Substitutions in a minibinder against a Bacteroidota thioredoxin

A phenylalanine on a helix of the target, a thioredoxin from Bacteroidota, presents its aromatic ring to the binder studied here. Around it lie two leucines, the target's Cys-Ala-Thr-Cys motif and several loops bearing polar and charged side chains. All structures are computed rather than measured, as is every verdict on whether a substitution strengthens, weakens or maintains binding.

Target sequence: MKVLRFFILGMFITGMASSCVSRATGDDEKGQQLAEAGDVEVHYFHMTRRCATCKAVEEVTREAVTTFYEGKVGFTSWNIDESDGKEKAQELGVSGQTLLIVKGNTKINLTSEAFLTALSDPDKLKQTIRERIDPLL

Starting binder, 65 residues: DELEELFEEGKEEMPQRPATEEGMEDFKEEVKEEARRKGLSEKDIGSLLSAVEANYMQYIYRAQQ

Here is the predicted structure of the unmutated complex.
Amino acid sequence: MKVLRFFILGMFITGMASSCVSRATGDDEKGQQLAEAGDVEVHYFHMTRRCATCKAVEEVTREAVTTFYEGKVGFTSWNIDESDGKEKAQELGVSGQTLLIVKGNTKINLTSEAFLTALSDPDKLKQTIRERIDPLL
Amino acid sequence: DELEELFEEGKEEMPQRPATEEGMEDFKEEVKEEARRKGLSEKDIGSLLSAVEANYMQYIYRAQQ
């Protein structure tokens, strides 16, 4: 929904005679251009020590992303205690267990929903993931 | 709805508890008892406790950093 206004405000769909643009320099315009250039990626951040809920979030999310999108959406699981996971978490502005959907500058945090549903209602978690990814494609 | 409210309440109360596994188990027991008093189903209680555990483990982790 919030993306609708973002696309419709006459942003360059017709080749901007008026890109006055839009010289982007509205931060929105730069952000949108960067976001549209990026692929959708799903990141799950976890610690070395993991509970059943944490493992279930990863498993359900990986299954949903691979089954529904067949490589159009990437999924990566990160251990935040390792250097690459710590660096990625810092890059994305997260500091703990997090399920995050990213496209460019757009970030959607699903962590609470995932913790509450991964074990008890995994189909609901998969539906939530689809609802949040589909508008980004 | 009430499940999410109980989870959010637990996140606010958690930092007042010991950052230990024993503190986690004690806290989970209190949350379970409150959820039963509010009439949540055993399925919903299980969901709540699994989410509480995941969050509490992060709380313990951060205390060790």

The binder's third helix supplies most of the starting interface. Its Ala51 and Ala54 rest against target Phe115, while Met57, Gln58, Tyr61 and Arg62 meet the neighboring loops. From the first helix, Leu3 and Phe7 cover target Leu116. Each design is built from, and compared with, the best design so far, initially the starting binder.

Applied to this binder, Ser50Leu with Ala54Ser is predicted to be strongly detrimental to binding. Both lie in the third helix. Position 50 trades a backbone hydrogen bond with target Thr53 for contact with target Leu119. Ser54 stays against target Thr53 and Phe115 but loses the backbone hydrogen bond to target Gln97, and binder Glu21 and Met57 release target Arg49. A hydroxyl may be poorly suited beside the phenyl ring, although the pairing prevents blaming either substitution.

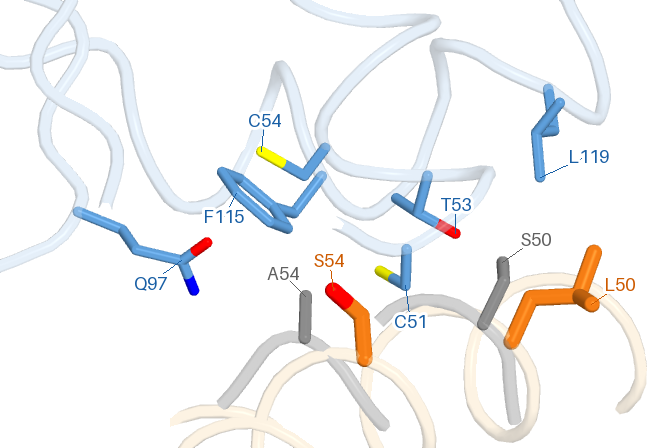
Ser50Leu and Ala54Ser near target Thr53, Gln97, Phe115 and Leu119, with old side chains in gray, new ones in orange and target residues in blue. The close-ups each come from a single predicted structure, whose polar contacts are dashed; the text goes by what most predictions agree on, which may be fewer bonds.

In this binder, Leu48Met reduces predicted binding. Leucine and the more flexible methionine both only graze target Leu116 from the third helix, so the contacts do not explain the loss.

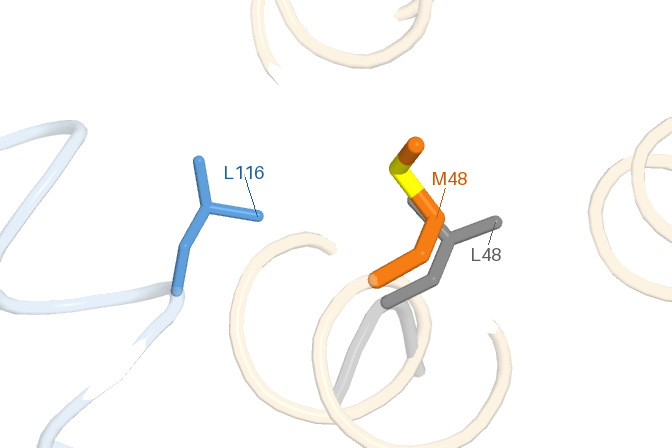
Leu48Met beside target Leu116.

Assuming the binder acquires Ala51Val, the complex is expected to be much less stable. Alanine fits against target Phe115 and Leu116, whereas valine retains only Leu116. Binder Leu3, Phe7 and Ser47 also lose contacts with target Leu116, Ser112 and Ser120, respectively, despite a new salt bridge from binder Glu53 to target Arg49. The branched side chain probably holds the two proteins apart where a methyl group lets them meet.

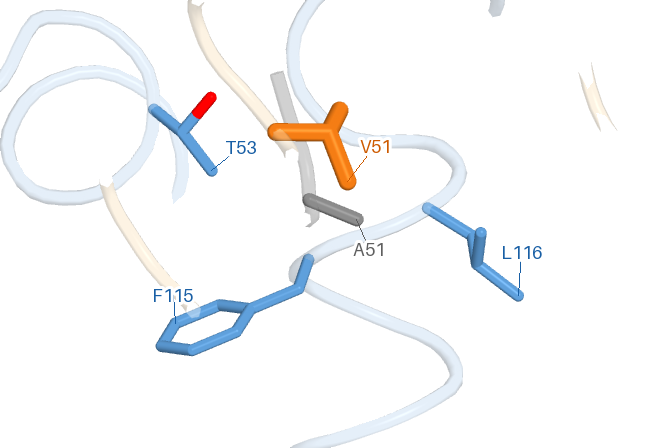
Ala51Val among target Thr53, Phe115 and Leu116.

Modelled binding of the target improves after Gly46Arg. Neither residue makes a lasting contact with the target, though binder Ser50 now settles against target Thr53. Arginine favors helix formation more than glycine does, so the benefit may come indirectly from a steadier third helix. This becomes the best design so far.

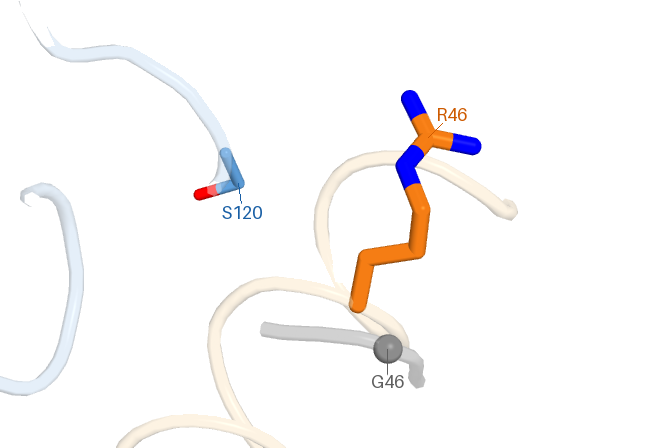
Gly46Arg near target Ser120.

Applied to this new background, Ser47Gly is predicted to be beneficial. Serine forms hydrogen bonds with target Ser120 and the backbone of target Leu116, while glycine merely brushes these residues and target Phe115. A gain despite lost hydrogen bonds suggests that room for a close approach matters more here than polar pairing. Gly47 is carried forward with Arg46.

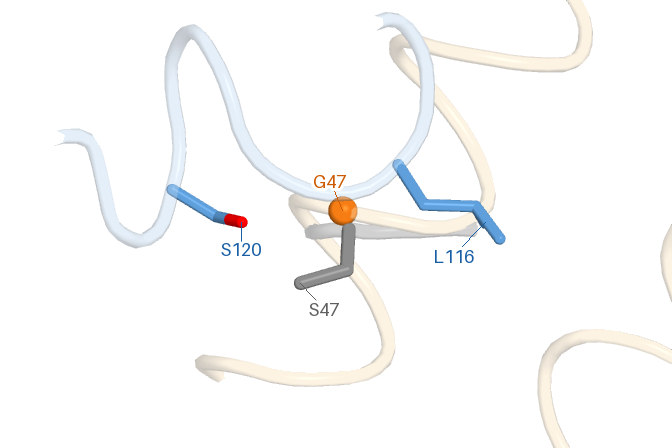
Ser47Gly beside target Leu116 and Ser120.

In this binder, Glu53Arg with Ala54Leu sharply reduces computed binding. Glu53 rests against target Cys51, which arginine scarcely reaches. Leu54 keeps the contacts of alanine and extends to target Cys54 and Gln97, but binder Ser50 loses its hydrogen bonds with target Thr53 and Phe115. Crowding by leucine is plausible, as is a cost from adding positive charge near the target's arginine-bearing loop. The design does not separate the two.

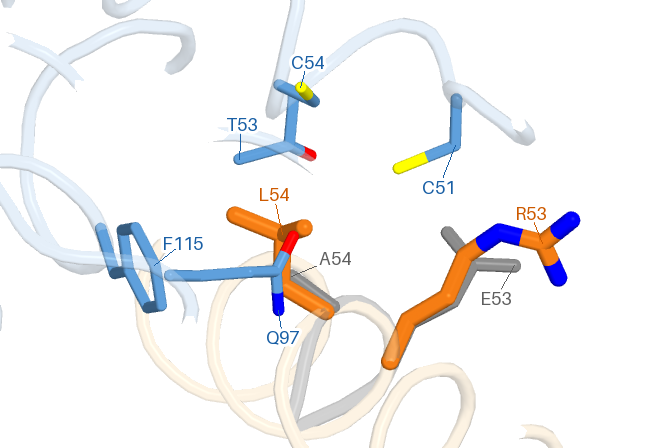
Glu53Arg and Ala54Leu near target Cys51, Thr53, Cys54, Gln97 and Phe115, with the old binder laid onto the new pose.

Assuming the binder acquires Lys43Arg and Ala54Ile, the complex is predicted to be less stable. At the start of the third helix, arginine preserves the salt bridge that lysine makes with target Asp121 and also touches target Ser120. Isoleucine presses additionally against target Cys51, Cys54 and Gln97, while binder Tyr61 loses its packing against target Asp81. Since position 43 keeps its charge, bulk at position 54 is the likelier cause, though it is not tested alone.

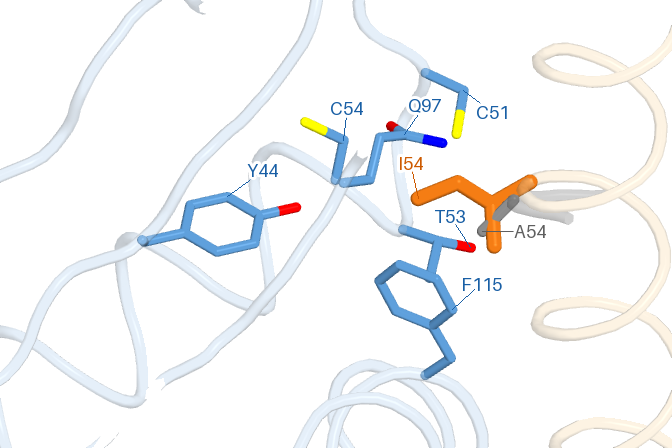
Ala54Ile among target Cys51, Thr53, Cys54, Gln97 and Phe115.

Predicted binding remains comparable after Gln64Asn. Neither amide makes a steady contact with the target from the end of the third helix, consistent with the lack of effect. The substitution is not retained.

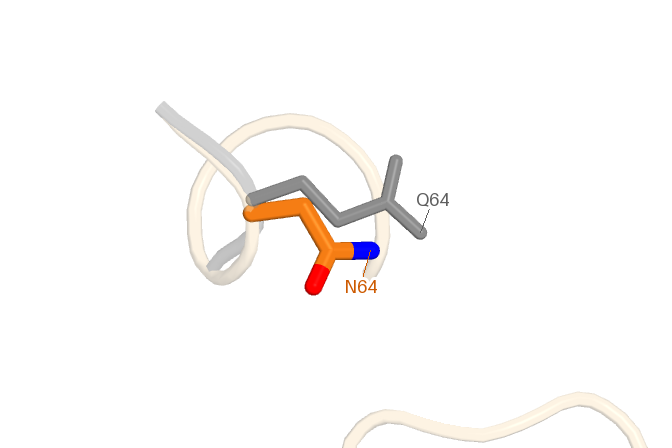
Gln64Asn, with the old binder laid onto the new pose and no target residue close enough to draw.

Applied to the best design so far, Gly47Leu is predicted to be detrimental. Where glycine makes only light contact, leucine lies against target Leu119 and Ser120. However, binder Lys43 loses its salt bridge with target Asp121, and binder Phe7 leaves target Ser112. The added bulk appears to displace this end of the helix, at a cost that the new hydrophobic contact does not repay.

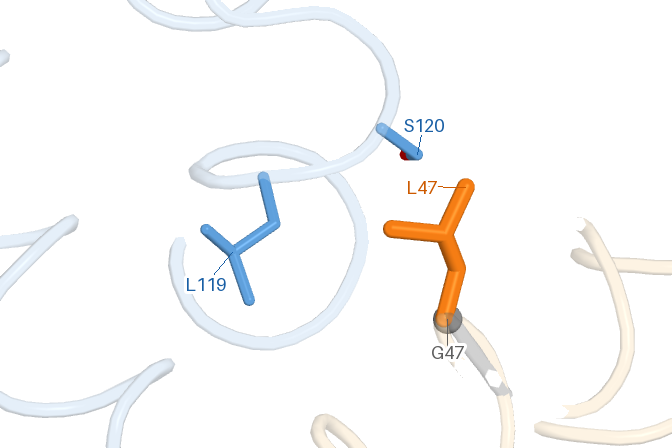
Gly47Leu beside target Leu119 and Ser120, with the old binder laid onto the new pose.

In this binder, Glu4Val with Glu21Arg does not appreciably alter predicted binding. In the first helix, valine removes a negative charge close to target Glu113 and contacts target Leu116. In the second, arginine gives up the salt bridge with target Arg49 and finds no lasting partner. A gain and a loss may cancel, or both positions may matter little. Neither substitution is kept.

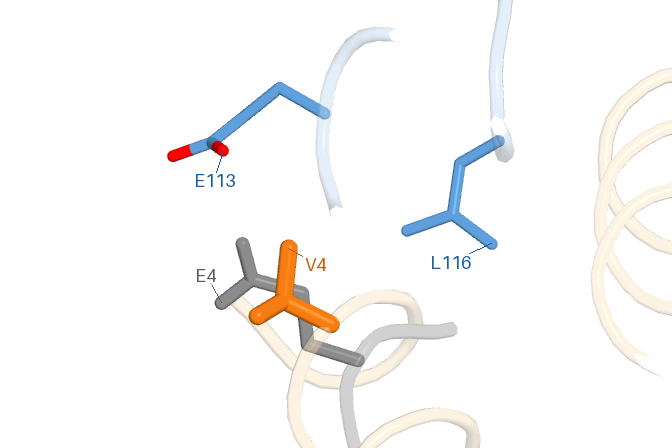
Glu4Val near target Glu113 and Leu116.

Assuming the binder acquires Ala51Tyr and Tyr61His, the complex is expected to be less stable. Tyr51 adds target Ser112 to the Phe115 and Leu116 contacts of alanine, but the binder shifts on the target and its Phe7 loses Ser112. His61 keeps contact with target Met47 and the hydrogen bond to target Asp81, while losing target Ile80. Together with the valine result, the shift suggests limited room at position 51, although histidine may contribute.

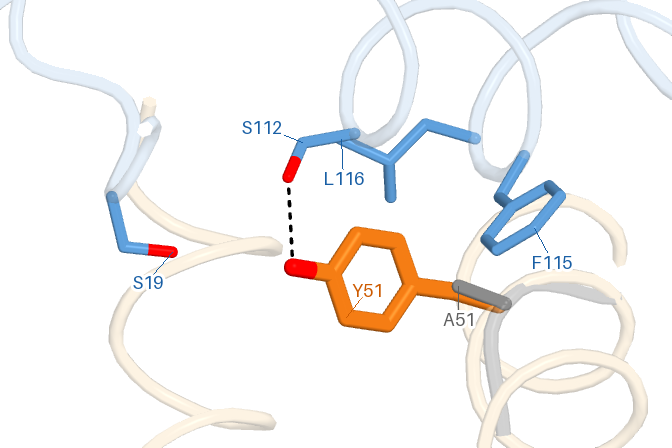
Ala51Tyr among target Ser112, Phe115 and Leu116, with the old binder laid onto the new pose.

Computed binding deteriorates markedly after Lys43Glu. Lysine lies against target Asp121 and forms a salt bridge with it, whereas glutamate brings a second negative charge to the same spot. Because this substitution stands alone, it offers direct support for charge complementarity at this edge of the site.

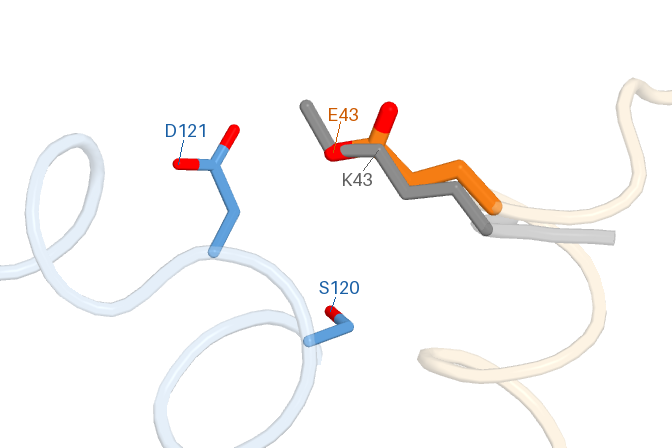
Lys43Glu near target Ser120 and Asp121.

Applied to this binder, Gly47Ala is predicted to be detrimental. Alanine skims target Phe115, Leu116 and Ser120 just as glycine does, yet the salt bridge from binder Lys43 to target Asp121 disappears, as it does with leucine. Binder Ser50 also stops packing against target Thr53. Even a methyl group seems to hinder the close approach.

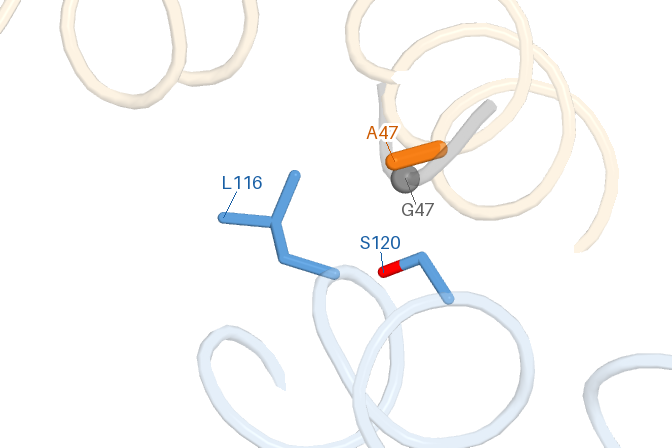
Gly47Ala beside target Leu116 and Ser120.

In this binder, Tyr61Gln leaves modelled binding essentially unchanged. Tyrosine spans target Met47, Ile80 and Asp81 and forms a hydrogen bond with the aspartate. Glutamine keeps Met47 and bonds instead to the backbone of target Arg49. The new bond may compensate for the lost contacts, and an aromatic ring appears dispensable here. The best design so far keeps tyrosine.

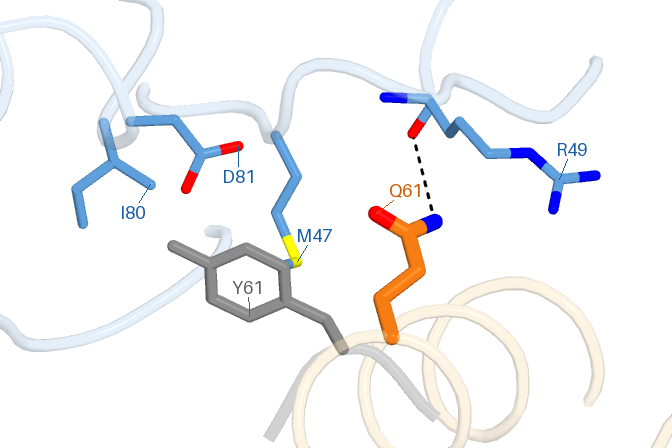
Tyr61Gln among target Met47, Arg49, Ile80 and Asp81.

Assuming the binder acquires Glu4Met and Glu21Phe, the complex is predicted to be about as stable as before. Methionine replaces the repulsion from target Glu113 with packing against target Ser112, Glu113 and Leu116. Phenylalanine only grazes target Arg49, so the salt bridge is again sacrificed without a net penalty. Compensation between the two positions remains possible, and neither change is carried forward.

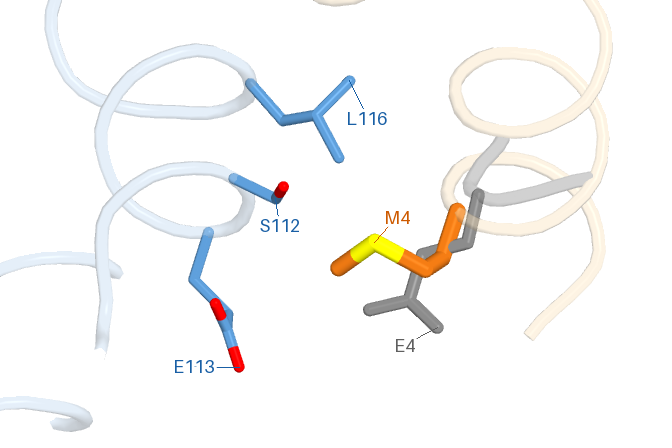
Glu4Met near target Ser112, Glu113 and Leu116.

Predicted binding deteriorates after Lys11Leu. This first-helix lysine forms a hydrogen bond with target Ser112 in the starting binder but only brushes it in the best design so far. Leucine makes no steady target contact. Binder Phe7 also loses Ser112, and binder Ser50 loses its hydrogen bond to the backbone of target Phe115. The effect may be indirect, since the lysine's own slight contact hardly explains it.

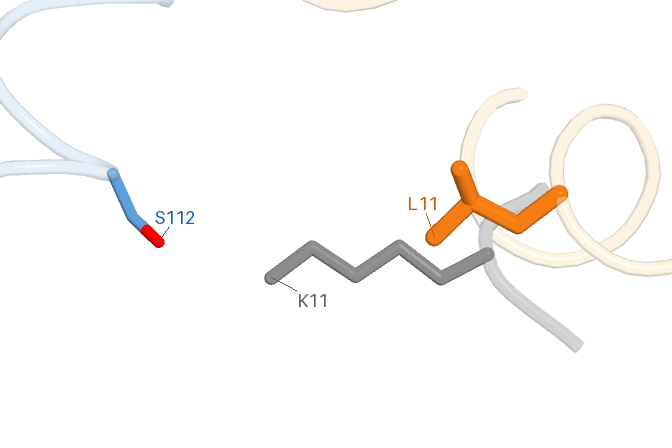
Lys11Leu near target Ser112.

Applied to this binder, Ser50Asn with Asn55Ala is predicted to be beneficial. Position 50 gives up its hydrogen bonds with target Thr53 and Phe115 and rests against target Leu119 instead. Position 55 lightly touches Phe115 both before and after, but alanine favors a helix more than asparagine does, which may help. Neither substitution can be credited alone, and both are kept. Leu50 makes a similar move to Leu119 in a much poorer design, so that move by itself does not determine the outcome.

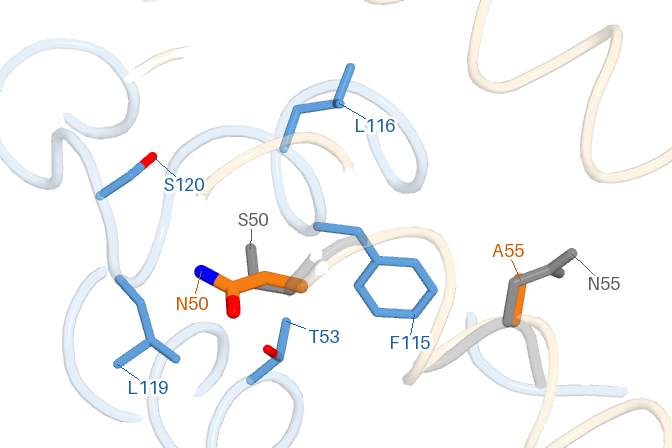
Ser50Asn and Asn55Ala near target Thr53, Phe115, Leu116, Leu119 and Ser120.

The best design overall combines Gly46Arg, Ser47Gly, Ser50Asn and Asn55Ala, all in the third helix. It is predicted to bind far better than the starting binder, and its interface is modelled with confidence.

Final binder: DELEELFEEGKEEMPQRPATEEGMEDFKEEVKEEARRKGLSEKDIRGLLNAVEAAYMQYIYRAQQ

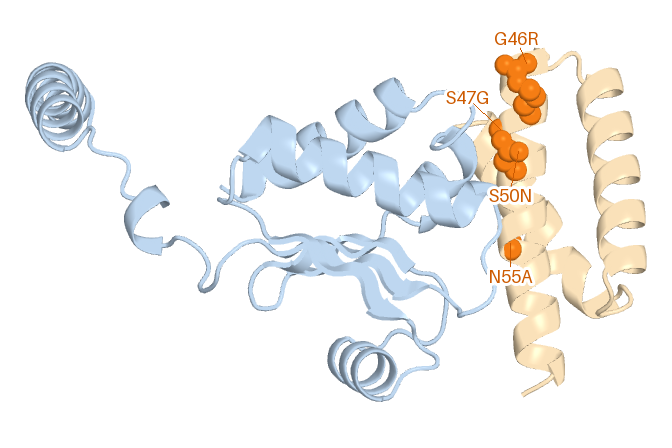
The whole final complex, with the target in pale blue, the binder in pale orange and the side chains that differ from the start as orange spheres.

For this target, the predictions favor a helix that lies close against target Phe115 and Leu116, with glycine at binder position 47 and alanine at 51 and 54. The case for Ala54 is less direct, because it is only ever replaced alongside another residue. They also favor a positive side chain at position 43 facing target Asp121, along with Arg46 and the pairing of Asn50 with Ala55. Binder Leu3 and Phe7 cover target Leu116, while Met57, Gln58 and Arg62 engage the loops around target Cys51, Gln97 and Ser95, although none of these binder positions is varied.

Position 61 accepts tyrosine or glutamine, position 64 accepts either amide, and positions 4 and 21 tolerate the paired changes tried. The predictions argue against a side chain at position 47, added bulk at 51 and probably 54, a negative charge at 43, and replacing Leu48 with methionine or Lys11 with leucine. Overall, they favor close fit and complementary charge over larger side chains that simply touch more of the target.